# Designing a minibinder against an Akkermansia lipopolysaccharide-assembly protein

How does a small helical protein hold on to a surface where greasy side chains, exposed backbone and charges lie side by side? That is the problem posed by our target, a lipopolysaccharide-assembly protein from Akkermansia glycaniphila. The structures and outcomes here are all computed, so take them as plausible guesses rather than measurements.

The target sequence: MKRTKRTFFLALSGMLLLGTLPGCGYHIGGLKPKALASMKTFNVVMMENRSLEPQAGVLMTSALTDVLQRDGTYEIATRNAGDFRIEGCVTGISFRQERSSYTDSYLSTEIGLQLFVTYNVYSNKTGKLLTSGSTTATSTFFNSGNVQTARTNALSYAVRRAAENIADRLTNG

The starting binder, 70 residues long: DEAERLYQKFQQKLQEKEQNGHLSEQDKQRNRMYAKLFRLAYRFYEQTDNPKQRERILRQMKQLYQAFLQ

Folding the sequences together gives this model.
């Protein structure tokens, strides 16, 4: 057998490059909402915060930006307005006691956190409202030990879930 | 500009708090959280020239600053 392994390695590298096109950078669903069909670039405006959690507006803005960037359907506009902008509000955060447990003479309470977010999507070209909606997201934490840290982590989780919900609506019609 | 002055004011106040050698781990974690939030907010501020968007970011930074002082 002739020494054709180098040629096979080059051909294999070419096949590997071809094999990386399907699926990579390709998102499931693929159908933009009709209102956004012609839109390619976006920006996210700092979310208003009507909740009692001072971090919620900034966290929500950052999470939504990150999720949309990672999705890849739209490209972020970094220095100029995109084709569309997302405006919104964290309208509230509520807490509910879910369950209690007793361990070592200490009460441990599981607390449910529910996040409420509204959003509007505008064309930056026309100023027209293209779509709007609301979402909720939940998380839990325990009211014991490091309660402030646990609450902050639960809020971050709920914020990420809400951002994914919004991004799904903007990328999957 | 007011957002830059507020960010600098936050950084000065953070440094004053961290020069206090009696900070708990919860206090240090809280300080790191606020530092991250201000950095993110200011980054968004720098990325836009739209005056209304800049005003919204400044309002958020003011709310963060007041919460941080508590």
């Amino acid at each position: 057998m002739k020494r054709t392994k180098r040629t096979f390695f080059l051909a294999l590298s070419g096949m590997l490059l071809l094999g990386t096109l399907p699926g990579c950078g390709y998102h499931i669903g693929g159908l933009k909402p009709k209102a956004l069909a012609s839109m390619k670039t976006f920006n996210v405006v700092m979310m208003e915060n009507r909740s009692l959690e001072p971090q919620a507006g900034v966290l929500m803005t950052s999470a939504l930006t990150d999720v949309l960037q990672r999705d890849g359907t739209y490209e972020i506009a970094t220095r100029n307005a995109g084709d569309f902008r997302i405006e919104g509000c964290v309208t509230g955060i509520s807490f509910r006691q879910e369950r209690s447990s007793y361990t070592d003479s200490y009460l441990s309470t599981e607390i449910g956190l529910q996040l409420f977010v509204t959003y509007n999507v505008y064309s930056n070209k026309t100023g027209k409202l293209l779509t709007s909606g609301s979402t909720t997201a939940t998380s839990t934490f325990f009211n014991s030990g490091n309660v402030q840290t646990a609450r902050t982590n639960a809020l971050s989780y709920a914020v990420r879930r809400a951002a994914e919900n919004i991004a799904d609506r903007l990328t999957n019609g | 500009d007011e957002a830059e002055r507020l960010y600098q004011k936050f950084q000065q106040k953070l440094q004053e708090k961290e020069q206090n050698g009696h900070l708990s781990e919860q206090d240090k974690q809280r300080n790191r959280m606020y530092a991250k939030l201000f950095r993110l907010a200011y980054r968004f501020y720098e990325q836009t020239d739209n005056p209304k968007q800049r005003e919204r970011i400044l309002r958020q930074m003011k709310q963060l600053y007041q919460a941080f002082l508590q």

Edits are always to the binder, and each variant is built on and compared with the best design so far, the incumbent.

1. We begin with Q60->G in helix 3, where glutamine rests on target M46 and hydrogen-bonds to the M47 backbone. The edit is predicted to reduce affinity. Glycine only grazes target V58, so the lost side chain probably matters, though glycine may also loosen the helix.

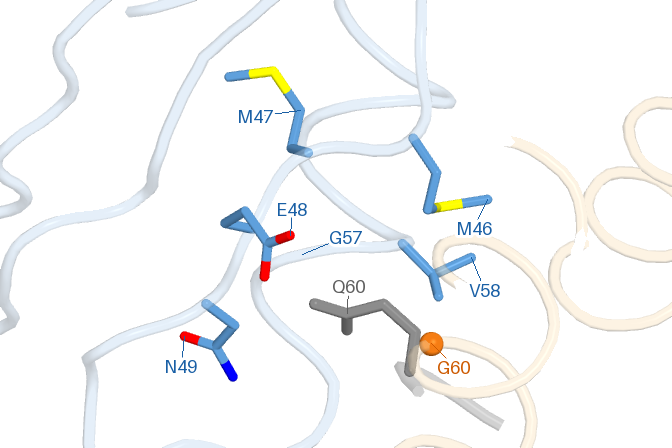
Q60->G near target M46, M47 and V58, with the old side chain gray, the new one orange and target residues blue. The close-ups each come from a single predicted structure, whose polar contacts are dashed; the description keeps to bonds found in a majority of the models.

2. Next come Q53->R, R56->K and L64->F. Q53 and R56 touch target V45, R56 pairs with target E48, and L64 meets target P54. The combination is likely very detrimental to modelled binding. No reliable docked arrangement emerges, and we cannot single out a culprit.

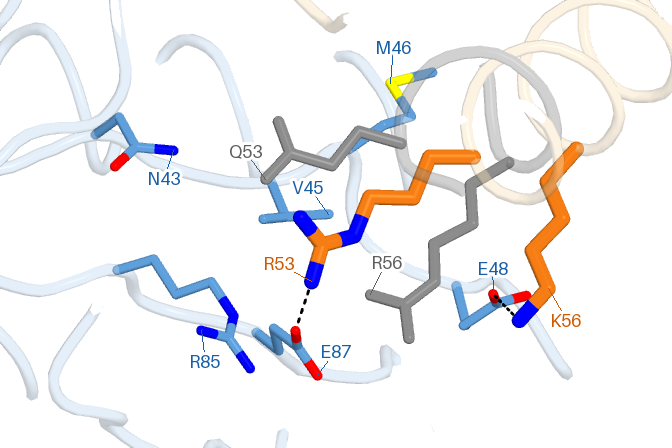
R56->K and Q53->R near target V45, E48, R85 and E87.

3. Consider Q26->L with Q63->Y. Q26 hydrogen-bonds to target N146, while Q63 scarcely reaches target N49. The pair is expected to weaken binding. Leucine now meets target T149 and tyrosine target P54, packing that perhaps fails to repay the lost hydrogen bond.

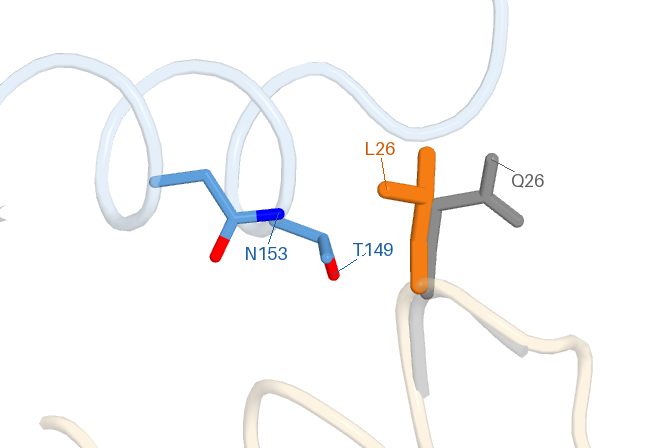
Q26->L near target T149 and N153, with the old binder overlaid on the new pose.

4. L64->Q changes only the leucine lying against target P54. Predicted affinity falls sharply. The binder has no dependable placement, which suggests that an amide is a poor substitute for hydrocarbon here.

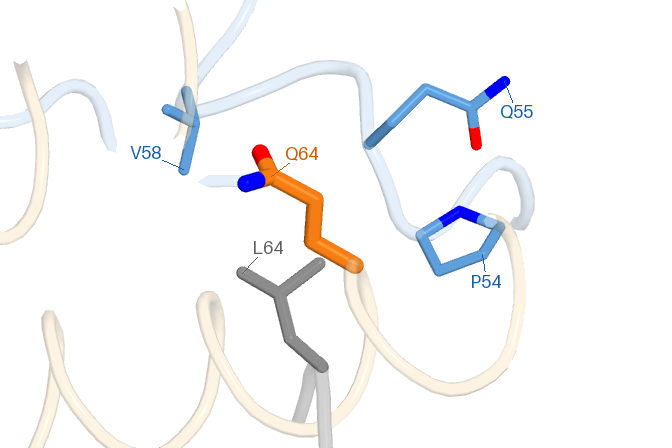
L64->Q near target P54, Q55 and V58.

5. Now take F44->M with Q53->R. F44, in helix 2, contacts target M46 and T61, and Q53 contacts target V45. The pair is predicted to benefit binding and becomes the incumbent. Methionine keeps both neighbors and adds target V45, while arginine forms a salt bridge to target E87, despite the target's positive R85 nearby. Flexible packing, charge pairing or both could be responsible.

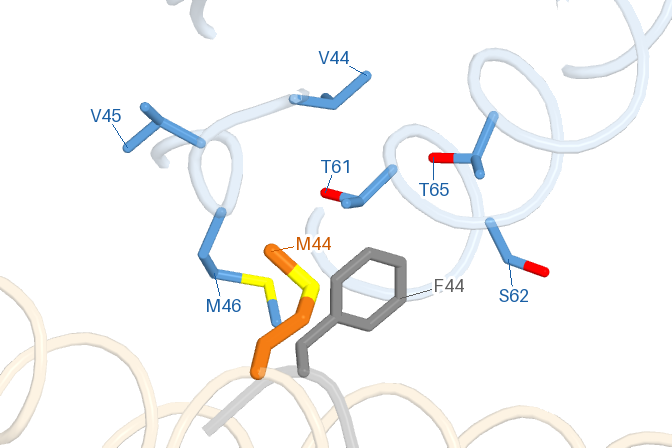
F44->M near target V45, M46 and T61.

6. Q63->T and L64->S alter neighbors in helix 3, where Q63 now touches target P54 and L64 touches target Q55 and V58. We expect weaker binding from this variant. Threonine adds a hydrogen bond to the target's P54 backbone, but serine loses V58, and the reduced nonpolar contact may outweigh the gain.

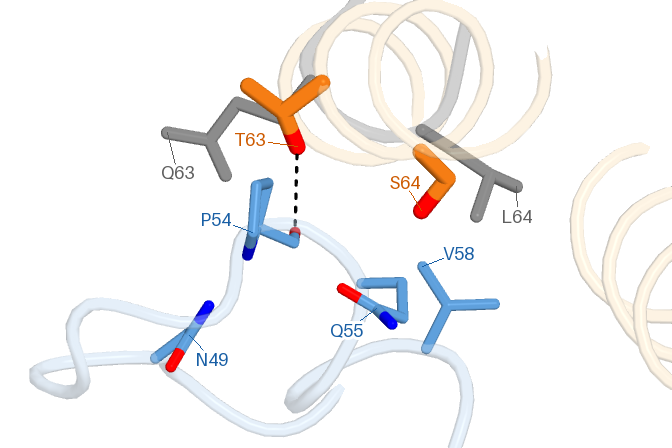
L64->S and Q63->T near target P54, Q55 and V58.

7. Here A41->L joins Q60->K. A41 hardly reaches target M46 and V58, whereas Q60 packs against both and hydrogen-bonds to the target backbone at M47 and V58. The modelled change is affinity-reducing. Leucine reaches V58, but lysine retains only M46. Losing the backbone bonds while introducing a charge may hurt, as may crowding by leucine.

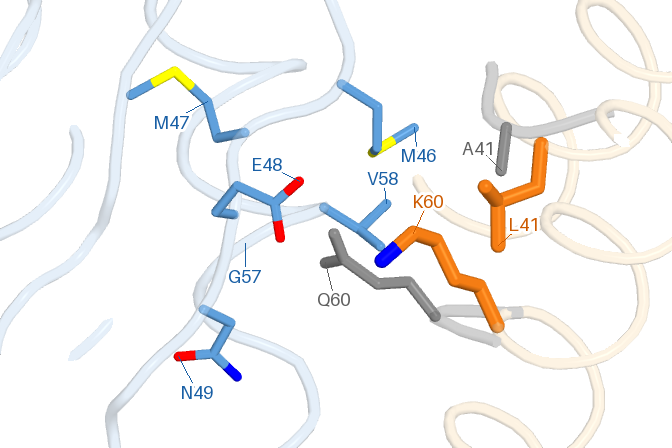
Q60->K and A41->L near target M46, M47 and V58.

8. R59->V and Q60->M replace an arginine that brushes target E48 and that same backbone-binding glutamine. Together they are likely neutral for predicted binding, so the incumbent stays. Valine makes no lasting contact, while methionine lies against target M46, G57 and V58. Its packing may compensate for the missing hydrogen bonds.

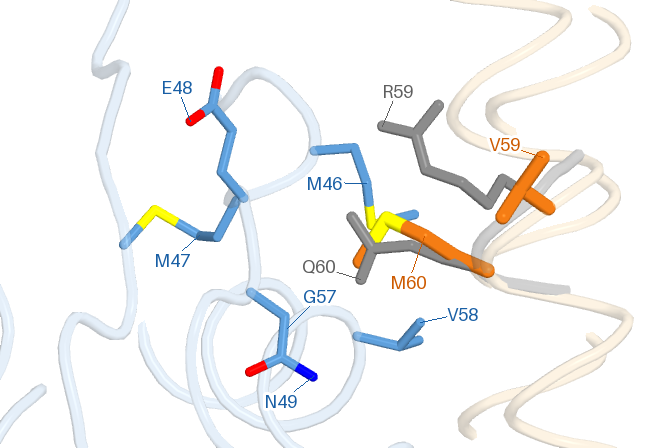
Q60->M and R59->V near target M46, E48, G57 and V58.

9. This variant combines D27->Q, R56->V and Q60->N. D27 has no stable partner, R56 touches target M46 and pairs with E48, and Q60 bonds to the target backbone. The set is expected to improve binding and is carried forward. Valine touches E48 without a salt bridge, asparagine keeps the bond to target M47, and Q27 stays free. Binder Q63 gains a hydrogen bond to target N49, a possible contribution, though this comparison cannot apportion credit.

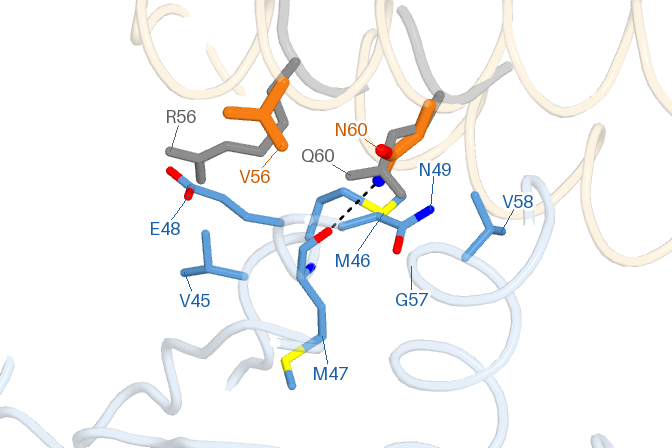
Q60->N and R56->V near target M46, M47, E48 and N49.

10. L40->S and L64->W change two leucines, the first against target T61 and S62, the second against target Q55 and V58. Computed affinity drops steeply. No convincing complex forms, and either lost packing at 40 or excess bulk at 64 could be why.

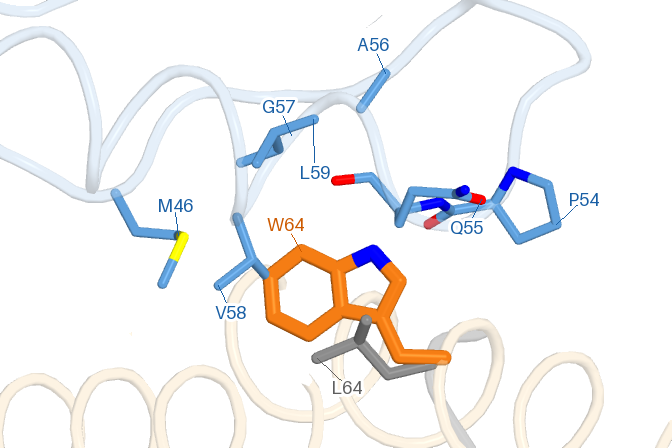
L64->W near target P54, Q55 and V58, with the variant overlaid on the earlier pose.

11. Now try Y34->F, M44->E and I57->V. Y34 skims target Q55, M44 covers target V45, M46 and T61, and I57 also meets M46. The trio is predicted to be strongly detrimental to binding. Phenylalanine has no persistent contact, and glutamate and valine touch only M46. A charge on this greasy patch is a plausible cause, though it is not tested alone.

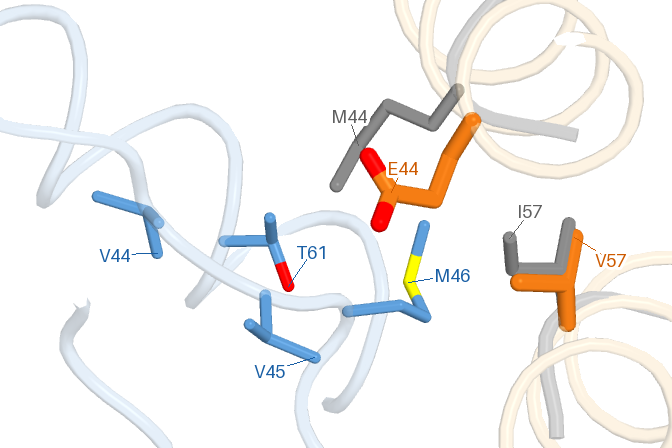
M44->E and I57->V near target V45, M46 and T61.

12. N60->Q restores glutamine where asparagine touches target M46 and V58 and bonds to the M47 backbone. It is expected to weaken binding. Glutamine adds contact with target G57 and a bond to the V58 backbone, yet binder Q63 loses its bond to target N49. The shorter amide may let its neighbor sit better.

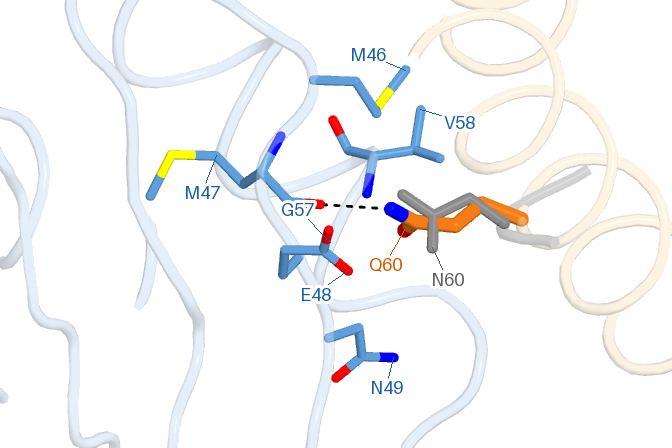
N60->Q near target M46, M47, N49 and V58.

13. L64->W now comes alone, replacing the leucine against target Q55 and V58. The prediction is a large loss of affinity. Again the binder finds no trustworthy position, so this edit is damaging even with binder L40 intact, presumably because the rings are too bulky.

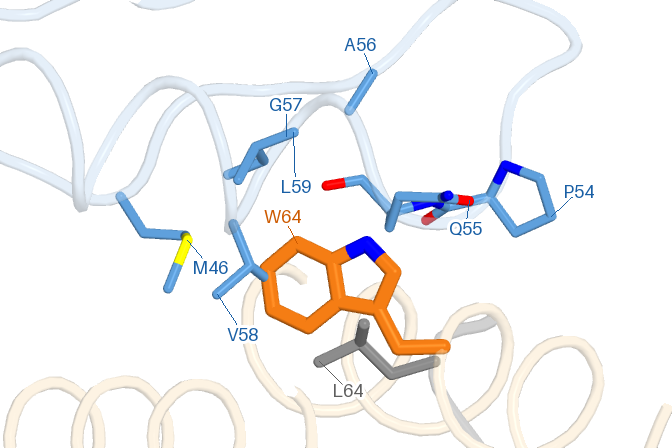
L64->W near target Q55 and V58, with the variant superimposed on the earlier pose.

14. Take K36->Y, L40->E and A67->N together. K36 pairs with target D66, L40 lies on target T61 and S62, and A67 meets target P54. These edits are likely very harmful to modelled binding. With no credible pose to inspect, we can only suspect the lost salt bridge or the polar groups at packing positions.

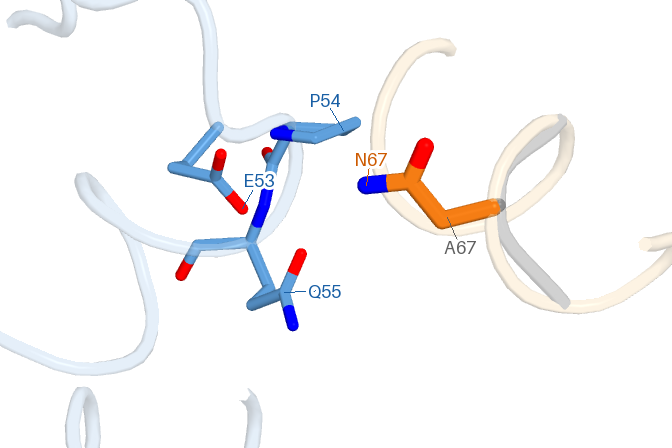
A67->N near target E53, P54 and Q55, with the variant overlaid on the earlier pose.

15. Y34->I replaces the helix 2 tyrosine that just reaches target Q55. It is expected to leave binding about as it is, and is not kept. Isoleucine makes no consistent contact, suggesting that the ring contributes little in this incumbent.

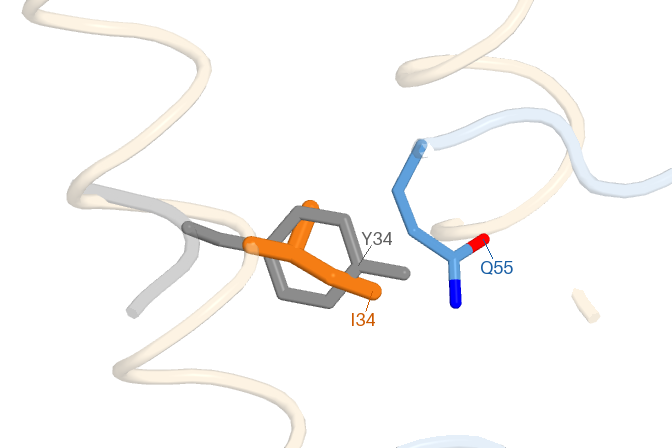
Y34->I near target Q55.

16. Next are Q47->I, R53->K and A67->M. Q47 has no regular partner, R53 touches target V45 and pairs with E87, and A67 rests on target P54. The variant is computed to be roughly affinity-neutral, and the incumbent stands. Isoleucine stays free, lysine preserves arginine's contacts, and methionine adds target Q55. Either positive side chain seems acceptable at 53.

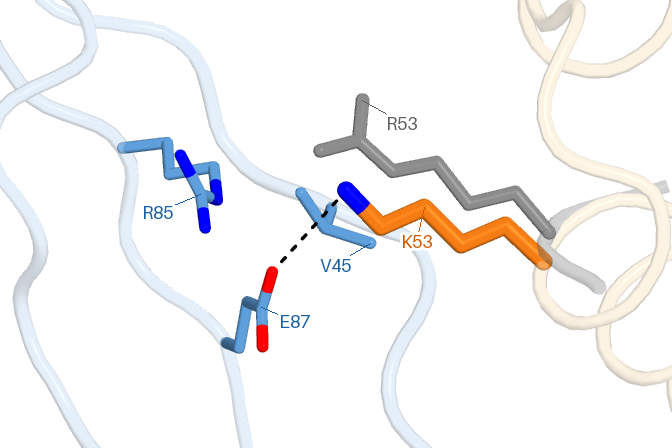
R53->K near target V45, R85 and E87.

17. F68->L changes a helix 3 residue with no sustained target contact. It is predicted to benefit binding and becomes the incumbent. Leucine also stays off the target, but binder Q26, M33 and Y34 gain packing against target N146, Q55 and P54, respectively. Meanwhile, binder K36 loses target D66 and binder M44 loses target V45. The helices may settle differently, but contacts at 68 do not explain the gain.

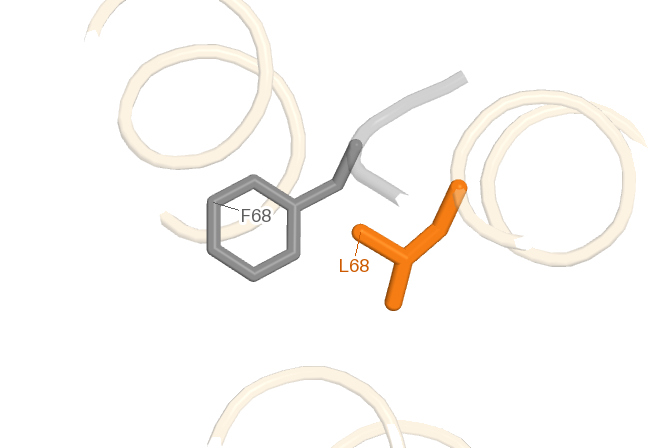
F68->L, with no target residue close enough to draw.

That variant is the best overall, with far better predicted binding than the start. It carries D27->Q, F44->M, Q53->R, R56->V, Q60->N and F68->L.

Its sequence: DEAERLYQKFQQKLQEKEQNGHLSEQQKQRNRMYAKLFRLAYRMYEQTDNPKRREVILRNMKQLYQALLQ

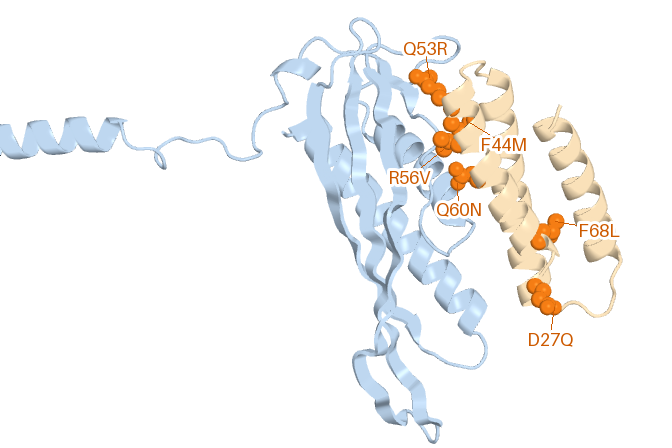
The final complex, with the target pale blue, the binder pale orange and side chains that differ from the start as orange spheres.

So what does this target want? The predictions favor a nonpolar center: binder L37 and L40 around target V58, binder M44 and I57 on target M46, and a leucine at 64 against target Q55. Beside it, they prefer asparagine to glutamine at binder position 60, bonding to the target's M47 backbone while binder Q63 bonds to target N49.

Toward the edges, the favored design keeps binder Q26 on target N146 and has leucine rather than phenylalanine at 68. A positive residue suits 53, although its benefit is never isolated and its salt bridge to target E87 is not consistently seen.

The predictions argue against glycine at 60 and against glutamine or tryptophan at 64. Less certainly, because those edits come in groups, they also discourage lysine at 60 and polar or acidic replacements at 40 and 44. Extra contacts alone are a poor guide, so judge each side chain by how the whole interface responds.